A binder for this face of the bacterial toxin RelE has a mixed surface to satisfy. Aromatic rings and small aliphatic groups lie among arginines, polar side chains and exposed loop backbone. Covering the nonpolar parts is useful, but any polar group stripped of its water needs a new partner.

The target sequence is: MTSVPLWELRISKVVEKSVRRAPRPDRERLLHALDDMRQNPFTGDVARLKGEPSTFRRRVGDWRVLFDVYVSHRIVEVVAIVRRTTTTHRHR

The starting binder, a helical miniprotein of 67 residues, is: MNELAELMIAALENSDDPEFRRFAREMAKKKIRLTEEEFDRLLELVQQGNKAALERRLEAIAREQQQ

The predicted pose of the binder on its target:
């Protein structure tokens, strides 16, 4: 937890605003997940998006964090954070 | 070695589990390539913490590619 991050996490200002607007319990969970991703982007409830070789979905409570992984640069780019809706399939 | 294999190696290298880190080194040495289906199954096994199944699946993949 206090070690140097292994991955550079990139989050756009739009995504940052989405995190800040989340209800406080959800925002705390999302921030913890983002911190975990700096150490290892694959440790959570993570799955690859079909048809996308380097894009993943991380489940965080009712939320989904969509991110790209750039292995050679050790970069994780968060492309969207969305709350579960009827357009999000349930995890089996 | 393809992008999916590089991603799996990264997933295993960053584990706190020394056996997963060993699997990553073996994949790199053998220059393993992964299909999407193989990657998805391996990732599922990693998430489950099923080291025995992960090792068996990696060995089967490696054997098929070394023939």
């Amino acid at each position: 937890m206090t070690s140097v991050p292994l991955w550079e996490l990139r989050i756009s200002k739009v995504v940052e605003k989405s995190v800040r607007r989340a209800p406080r319990p959800d925002r705390e969970r999302l921030l913890h997940a983002l911190d975990d991703m700096r150490q290892n982007p694959f440790t959570g409830d993570v799955a690859r998006l079909k048809g996308e070789p380097s894009t993943f979905r991380r489940r965080v409570g009712d939320w989904r964090v969509l991110f790209d992984v750039y292995v050679s640069h050790r970069i994780v780019e968060v492309v969207a954070i969305v709350r579960r809706t009827t357009t999000t399939h349930r995890h089996r | 070695m393809n992008e999916l294999a590089e991603l799996m190696i990264a997933a295993l290298e960053n584990s706190d589990d020394p056996e997963f880190r060993r699997f990553a080194r073996e994949m790199a040495k053998k220059k393993i390539r992964l299909t999407e289906e193989e990657f998805d199954r391996l990732l599922e096994l990693v998430q489950q913490g099923n080291k025995a199944a992960l090792e068996r699946r990696l060995e089967a993949i490696a054997r098929e590619q070394q023939q």

All structures here are computed, and each verdict on binding is calculated from them, with nothing measured.

Binder helix 1 runs from the target's Pro53 and Ser54, past Phe42, to Trp7, Asn40 and Arg74. Helix 3 lies by the target's Ala47, Arg48 and Phe56. Each round mutates the best binder so far, called the parent sequence, and is compared with it.

Round 1 introduces p.Ala11Met + p.Glu36Tyr + p.Asp40Trp, and predicted affinity falls sharply. In the parent, Glu36 and Asp40 form salt bridges with the target's Arg48, while Ala11 rests against its Phe42. The variant cannot be placed reliably, so its contacts are unknown. Replacing both carboxylates with aromatic rings plausibly deprives the arginine of its countercharge, though methionine may also crowd the phenylalanine. The parent stays.

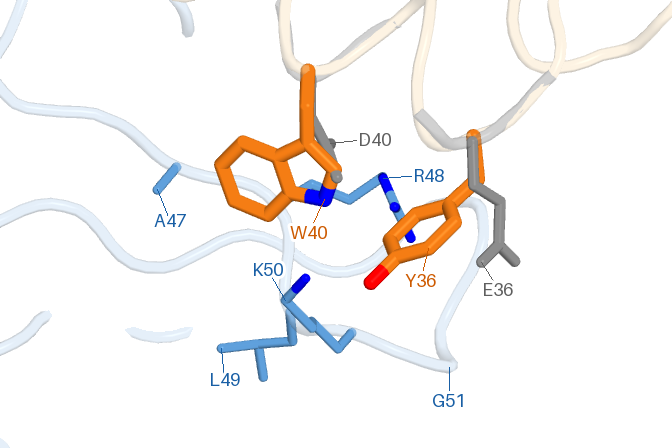
The p.Glu36Tyr + p.Asp40Trp variant is laid onto the parent's pose near target Ala47 to Gly51, with old side chains gray, new ones orange and target residues blue. Each close-up shows one of several predicted models, with close polar atoms joined by dashes; the text goes by what most predictions agree on, which may be fewer bonds.

Round 2 tries p.Ala10Glu + p.Asn14Asp + p.Asp40Glu, with a large fall in predicted affinity. The parent's Ala10 lies against the target's Trp7, and its Asn14 hydrogen-bonds to that tryptophan and, through a backbone contact, to target Asn40. No dependable pose emerges. Added negative charge beside the indole may be costly to desolvate, but the longer acid at binder position 40 could also disturb the pairing with target Arg48.

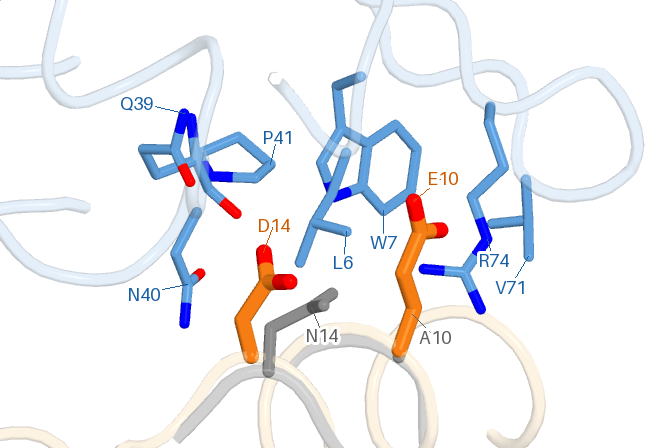
The p.Asn14Asp and p.Ala10Glu mutations are laid onto the parent's pose near target Trp7, Asn40, Val71 and Arg74.

With p.Glu3Ala + p.Glu13Pro + p.Phe39His in round 3, predicted affinity drops steeply. The original residues supply, respectively, a hydrogen bond to target Ser54, a salt bridge to Arg74, and packing against Arg48 and Phe56. The model finds no convincing placement for the variant. Proline tends to break a helix and histidine is more polar than phenylalanine, so there is more than one likely cause.

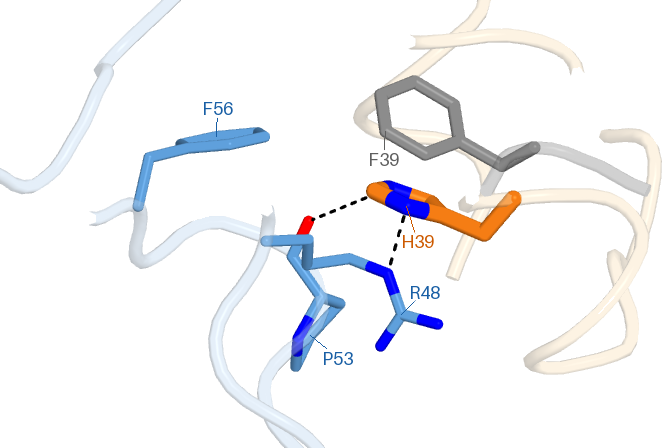
The p.Phe39His site is shown with target Arg48, Pro53 and Phe56.

Round 4 makes p.Glu6Met + p.Glu13Tyr, and predicted affinity is far lower. The parent's Glu6 only grazes target Val71, whereas Glu13 pairs with target Arg74. Since the variant's position is uncertain, the lost charge pair is only a suspect: tyrosine can lie against a guanidinium group but cannot neutralize it.

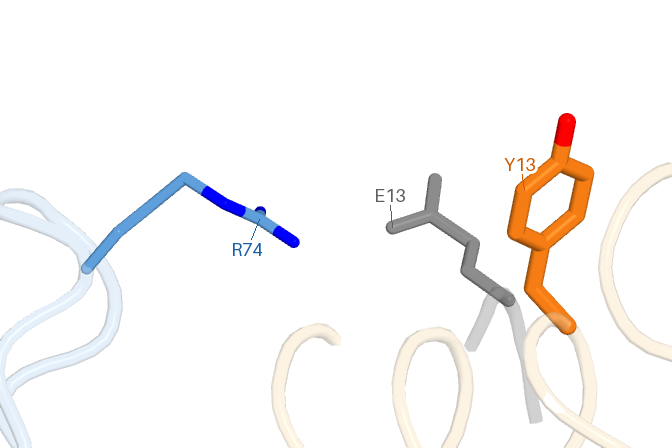
The p.Glu13Tyr site is shown with target Arg74.

In round 5, p.Glu13Met + p.Glu36Tyr lowers predicted affinity greatly, again without a trustworthy pose. These glutamates pair with the target's Arg74 and Arg48, on different parts of the site. Neutral replacements can offer packing but no salt bridge, which suggests that at least one of these charges matters. The starting design remains the parent.

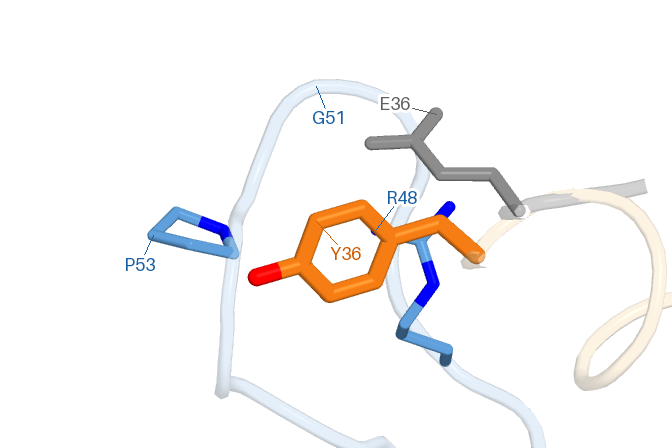
The p.Glu36Tyr site is shown with target Arg48, Gly51 and Pro53.

Round 6 combines p.Glu3Arg + p.Glu36Asp + p.Leu43Met, and predicted affinity falls, though less steeply. Arg3 merely brushes target Ser54, to which glutamate was hydrogen-bonded. Asp36 keeps the salt bridge to target Arg48 and adds a backbone hydrogen bond, but loses the packing of the longer side chain. Met43 gives up leucine's contact with target Ala47 and finds no lasting substitute. Binder Ala10 gains contact with target Phe42 and Val71, yet the variant is set aside. The retained charge at position 36 may soften the loss.

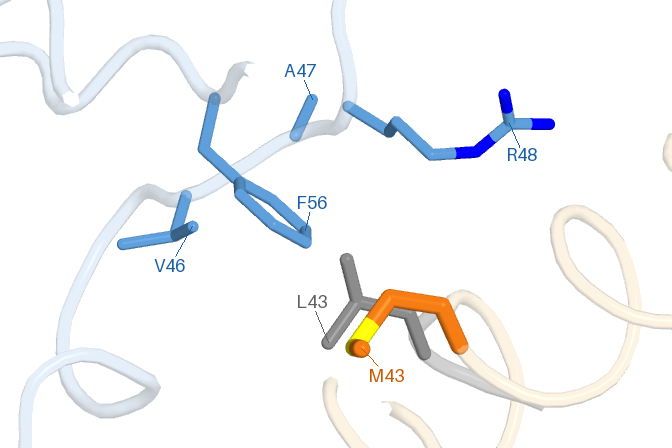
The p.Leu43Met site is shown with target Val46, Ala47, Arg48 and Phe56.

Round 7 brings p.Leu7Asn + p.Gln47Asn, and predicted affinity rises. Binder Leu7 packed against the target's Ser54, Phe56, Val69 and Val71; Asn7 instead hydrogen-bonds to Ser54 and the backbone of Pro53. At binder position 47, the shorter amide exchanges a hydrogen bond to the backbone of target Phe42 for bonds to the backbone of Gly44 and Val46. Packing also grows between binder Glu3 and target Pro53, Ala10 and Val71, and Asn14 and Trp7.

Asparagine can both donate and accept hydrogen bonds, which may suit these loop edges, although the contribution of each mutation is unresolved. Both enter the parent sequence.

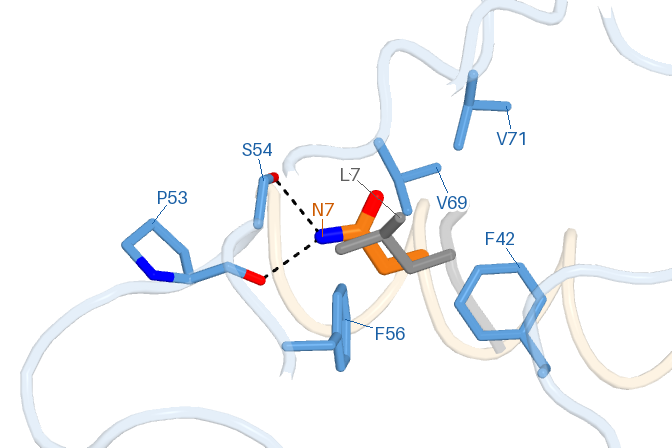
The p.Leu7Asn site is shown with target Phe42, Pro53, Ser54, Phe56, Val69 and Val71.

Round 8 adds p.Glu3Ile + p.Asp16Asn + p.Arg21Gln and raises predicted affinity. Ile3 keeps the packing on target Pro53 and gives up the hydrogen bond to Ser54. A branched hydrocarbon is a reasonable partner for a proline ring, and binder Asn7 already serves the serine. Positions 16 and 21 make no persistent target contact before or after. Binder Ala10 gains target Phe42, while Leu43 loses Ala47 and Asn47 loses its bond to Val46. The contacts do not single out a cause, and all three mutations are carried forward.

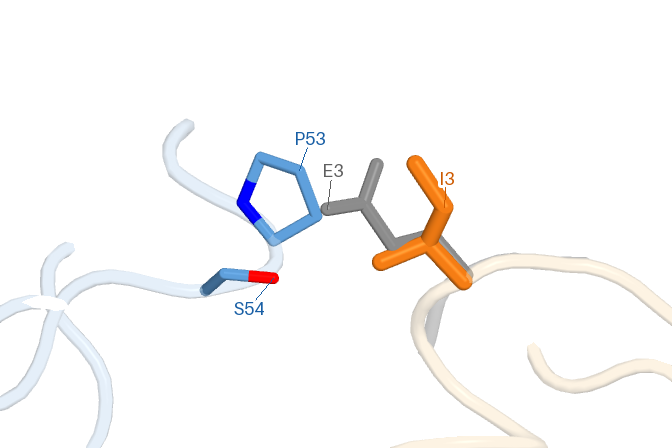
The p.Glu3Ile site is shown with target Pro53 and Ser54.

Round 9 tests p.Asn14Asp + p.Lys29Arg + p.Ile32Leu, and predicted affinity plunges. The parent's Asn14 packs against target Trp7 and hydrogen-bonds to Trp7, Arg74 and, by a backbone contact, Asn40. In the variant the binder shifts, Asp14 holds no stable contact, and Ala10 leaves target Phe42. Positions 29 and 32 stay clear of the target, making the new charge the likeliest cause, though effects on the binder's fold remain possible.

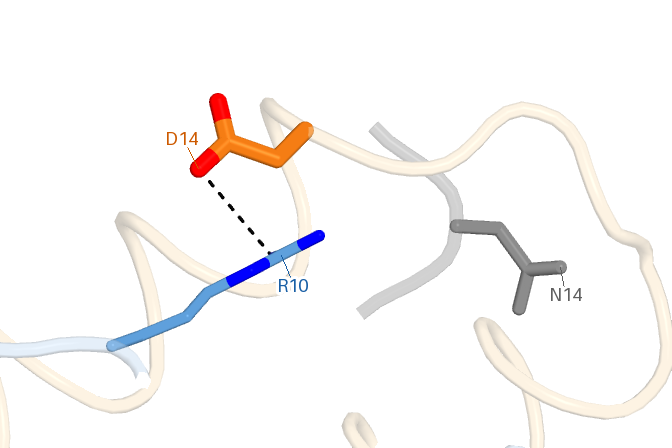
The p.Asn14Asp site is shown with target Arg10, with the old binder laid onto the new pose.

For p.Ala11Phe + p.Glu36Ser in round 10, the result is a large fall in predicted affinity. Phe11 extends alanine's contact with target Phe42 to Val46 and Phe56, and binder Asn7, Asn14 and Leu43 also gain packing. However, Asn14 loses its hold on target Trp7 and Arg74, and Ser36 scarcely reaches Arg48, leaving no salt bridge from that position. The larger ring may lever helix 1 away from its polar partners. The added packing does not make up for what this variant loses.

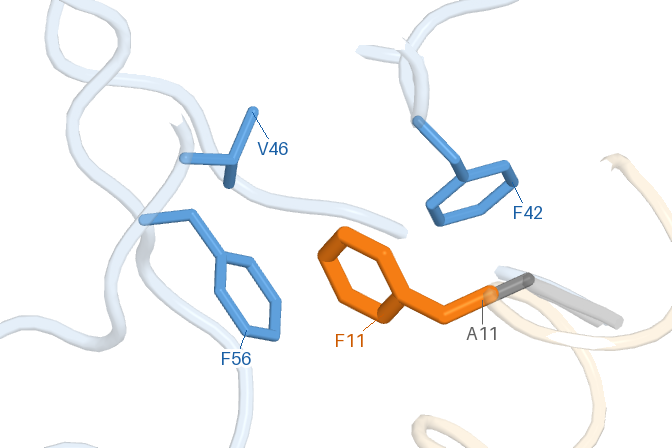
The p.Ala11Phe site is shown with target Phe42, Val46 and Phe56.

Round 11 pairs p.Met1Pro + p.Asn14Asp, and predicted affinity declines severely. Binder Met1 has no regular contact with the target, and the variant yields no reliable pose. Suspicion again rests on exchanging the neutral amide beside target Trp7 and Asn40 for a carboxylate.

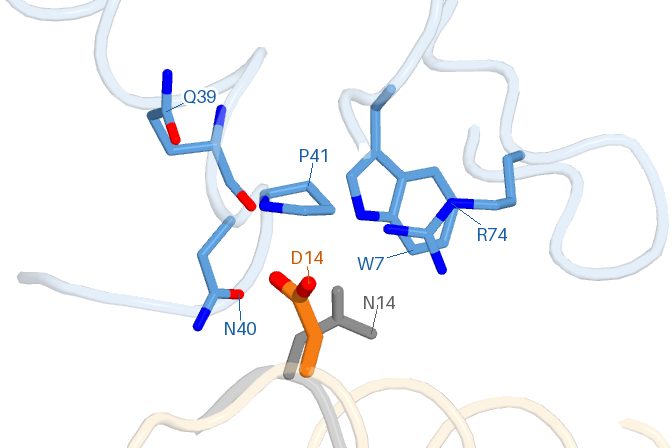
The p.Asn14Asp mutation is laid onto the parent's pose near target Trp7, Gln39, Asn40, Pro41 and Arg74.

In round 12, p.Asn14Asp + p.Arg57Met leaves predicted affinity far below the parent's. Here Asp14 keeps the hydrogen bonds to target Trp7 and Asn40, packs on Asn40 and forms a salt bridge with Arg74. Packing on Trp7 is lost, as is binder Ala10's contact with target Phe42, while position 57 remains off the interface. These contacts hardly explain so large a fall. Aspartate is never tested alone, but its poor showing with different companions suggests a desolvation cost that even a salt bridge cannot repay. The round 8 parent stands.

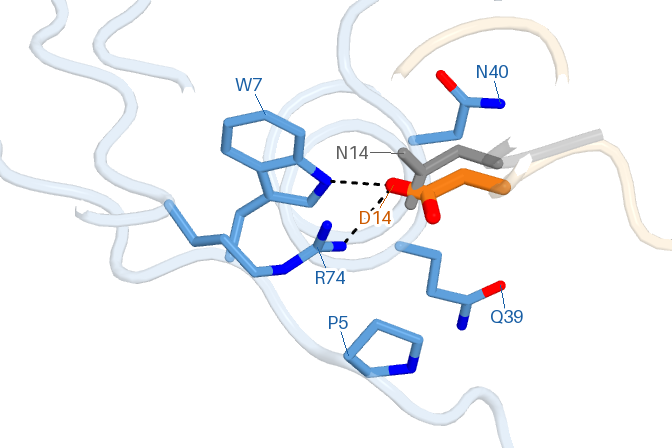
The p.Asn14Asp site is shown with target Pro5, Trp7, Gln39, Asn40 and Arg74.

Round 13 makes p.Asn14Thr + p.Phe20Met, and predicted affinity climbs. Thr14 keeps a hydrogen bond to target Trp7 and packs against Asn40, giving up asparagine's other contacts. Binder Glu13 regains its salt bridge with target Arg74, while Ala10 loses Phe42. Threonine offers a hydroxyl and a methyl group without a charge, which may suit this partly polar niche. Position 20 has no sustained target contact, but an indirect contribution cannot be excluded. Both mutations join the parent sequence.

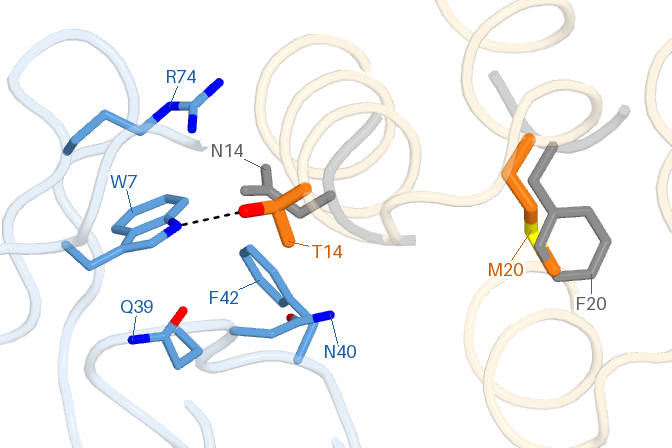
The p.Asn14Thr and p.Phe20Met mutations are shown with target Trp7, Gln39, Asn40, Phe42 and Arg74.

With p.Ala11Trp + p.Asn16Tyr + p.Glu36His, round 14 sees predicted affinity fall a long way. The parent's Asn16 now just skims target Val4, so it has little contact to lose. No credible pose is available, but tryptophan probably overfills the space beside target Phe42, and largely neutral histidine is a poor substitute for glutamate opposite Arg48.

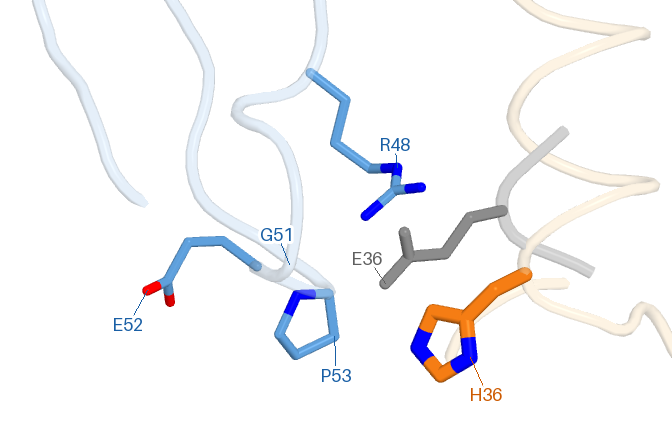
The p.Glu36His site is shown with target Arg48, Gly51, Glu52 and Pro53.

Round 15 substitutes p.Ala11Arg + p.Asn16Val + p.Glu36Ile, at a heavy cost in predicted affinity. The pose is again unresolved. A long cation replaces the methyl group facing target Phe42, and a hydrocarbon replaces an acid facing Arg48. Every enlargement of binder Ala11 has come with a loss of charge at position 36, so their effects cannot be separated.

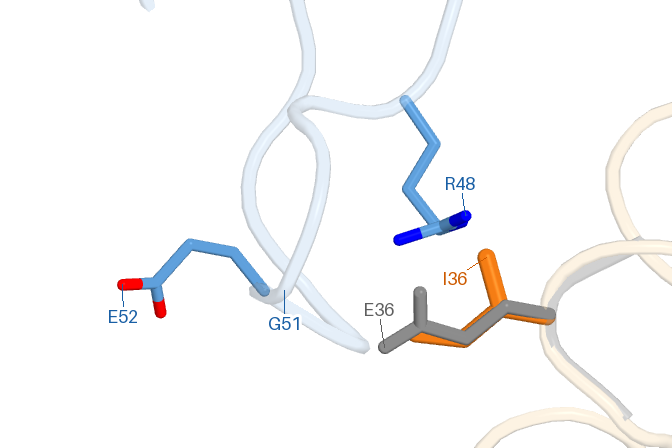
The p.Glu36Ile mutation is laid onto the parent's pose near target Arg48, Gly51 and Glu52.

Round 16 tries p.Glu6Tyr + p.Asn7Ile, and predicted affinity falls. Tyr6 packs on target Val71, which glutamate hardly reached. Ile7 packs against target Phe42, Ser54, Phe56 and Val71, but forfeits the hydrogen bonds to Pro53 and Ser54. Binder Ala10 loses Val71, and Thr14 trades packing on target Asn40 for packing on Leu6 and a backbone hydrogen bond to Asn40. Together with round 7, this suggests that position 7 gains more from polar pairing than from hydrophobic bulk, although neither round isolates it.

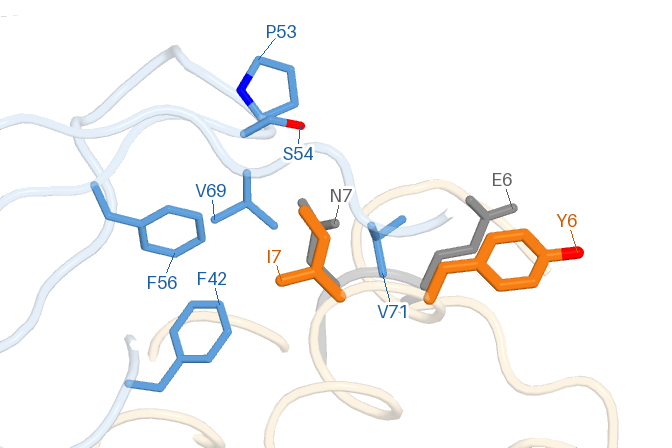
The p.Asn7Ile and p.Glu6Tyr mutations are shown with target Phe42, Pro53, Ser54, Phe56, Val69 and Val71.

The best design is the parent from round 13, with a confidently modelled interface and a predicted affinity far above that of the start. It carries p.Glu3Ile + p.Leu7Asn + p.Asn14Thr + p.Asp16Asn + p.Phe20Met + p.Arg21Gln + p.Gln47Asn.

Its sequence is: MNILAENMIAALETSNDPEMQRFAREMAKKKIRLTEEEFDRLLELVNQGNKAALERRLEAIAREQQQ

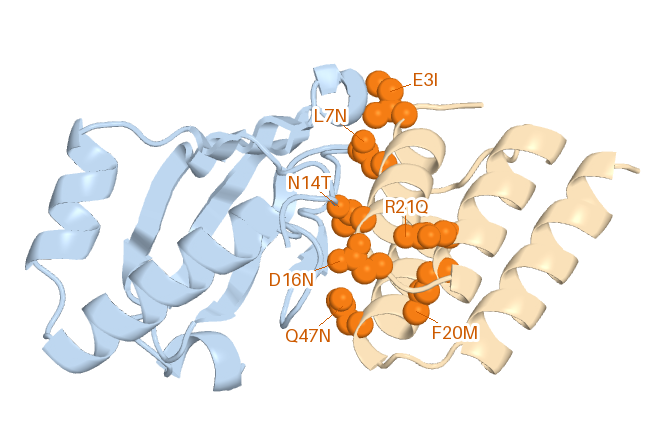
The whole final complex is shown with the target pale blue, the binder pale orange and the side chains that differ from the start as orange spheres.

For this target, the predictions favor modest nonpolar contacts held in register by polar partners. On binder helix 1, Ile3 and Leu4 cover the target's Pro53, and Asn7 hydrogen-bonds to the Pro53 backbone and Ser54. Small side chains at positions 10 and 11 fit against the target's Trp7, Val71 and Phe42. Glu13 pairs with target Arg74, and neutral, polar Thr14 meets Trp7 and Asn40. On helix 3, acids at positions 36 and 40 pair with target Arg48, Phe39 packs against that arginine and Phe56, Leu43 also meets Phe56, and Asn47 bonds to the backbone of Gly44.

Because the mutations come in groups, the cautions are inferences. The predictions disfavor aspartate at binder position 14, removal of the acids facing the target's arginines, bulk at position 11, and a hydrophobic side chain in place of Asn7.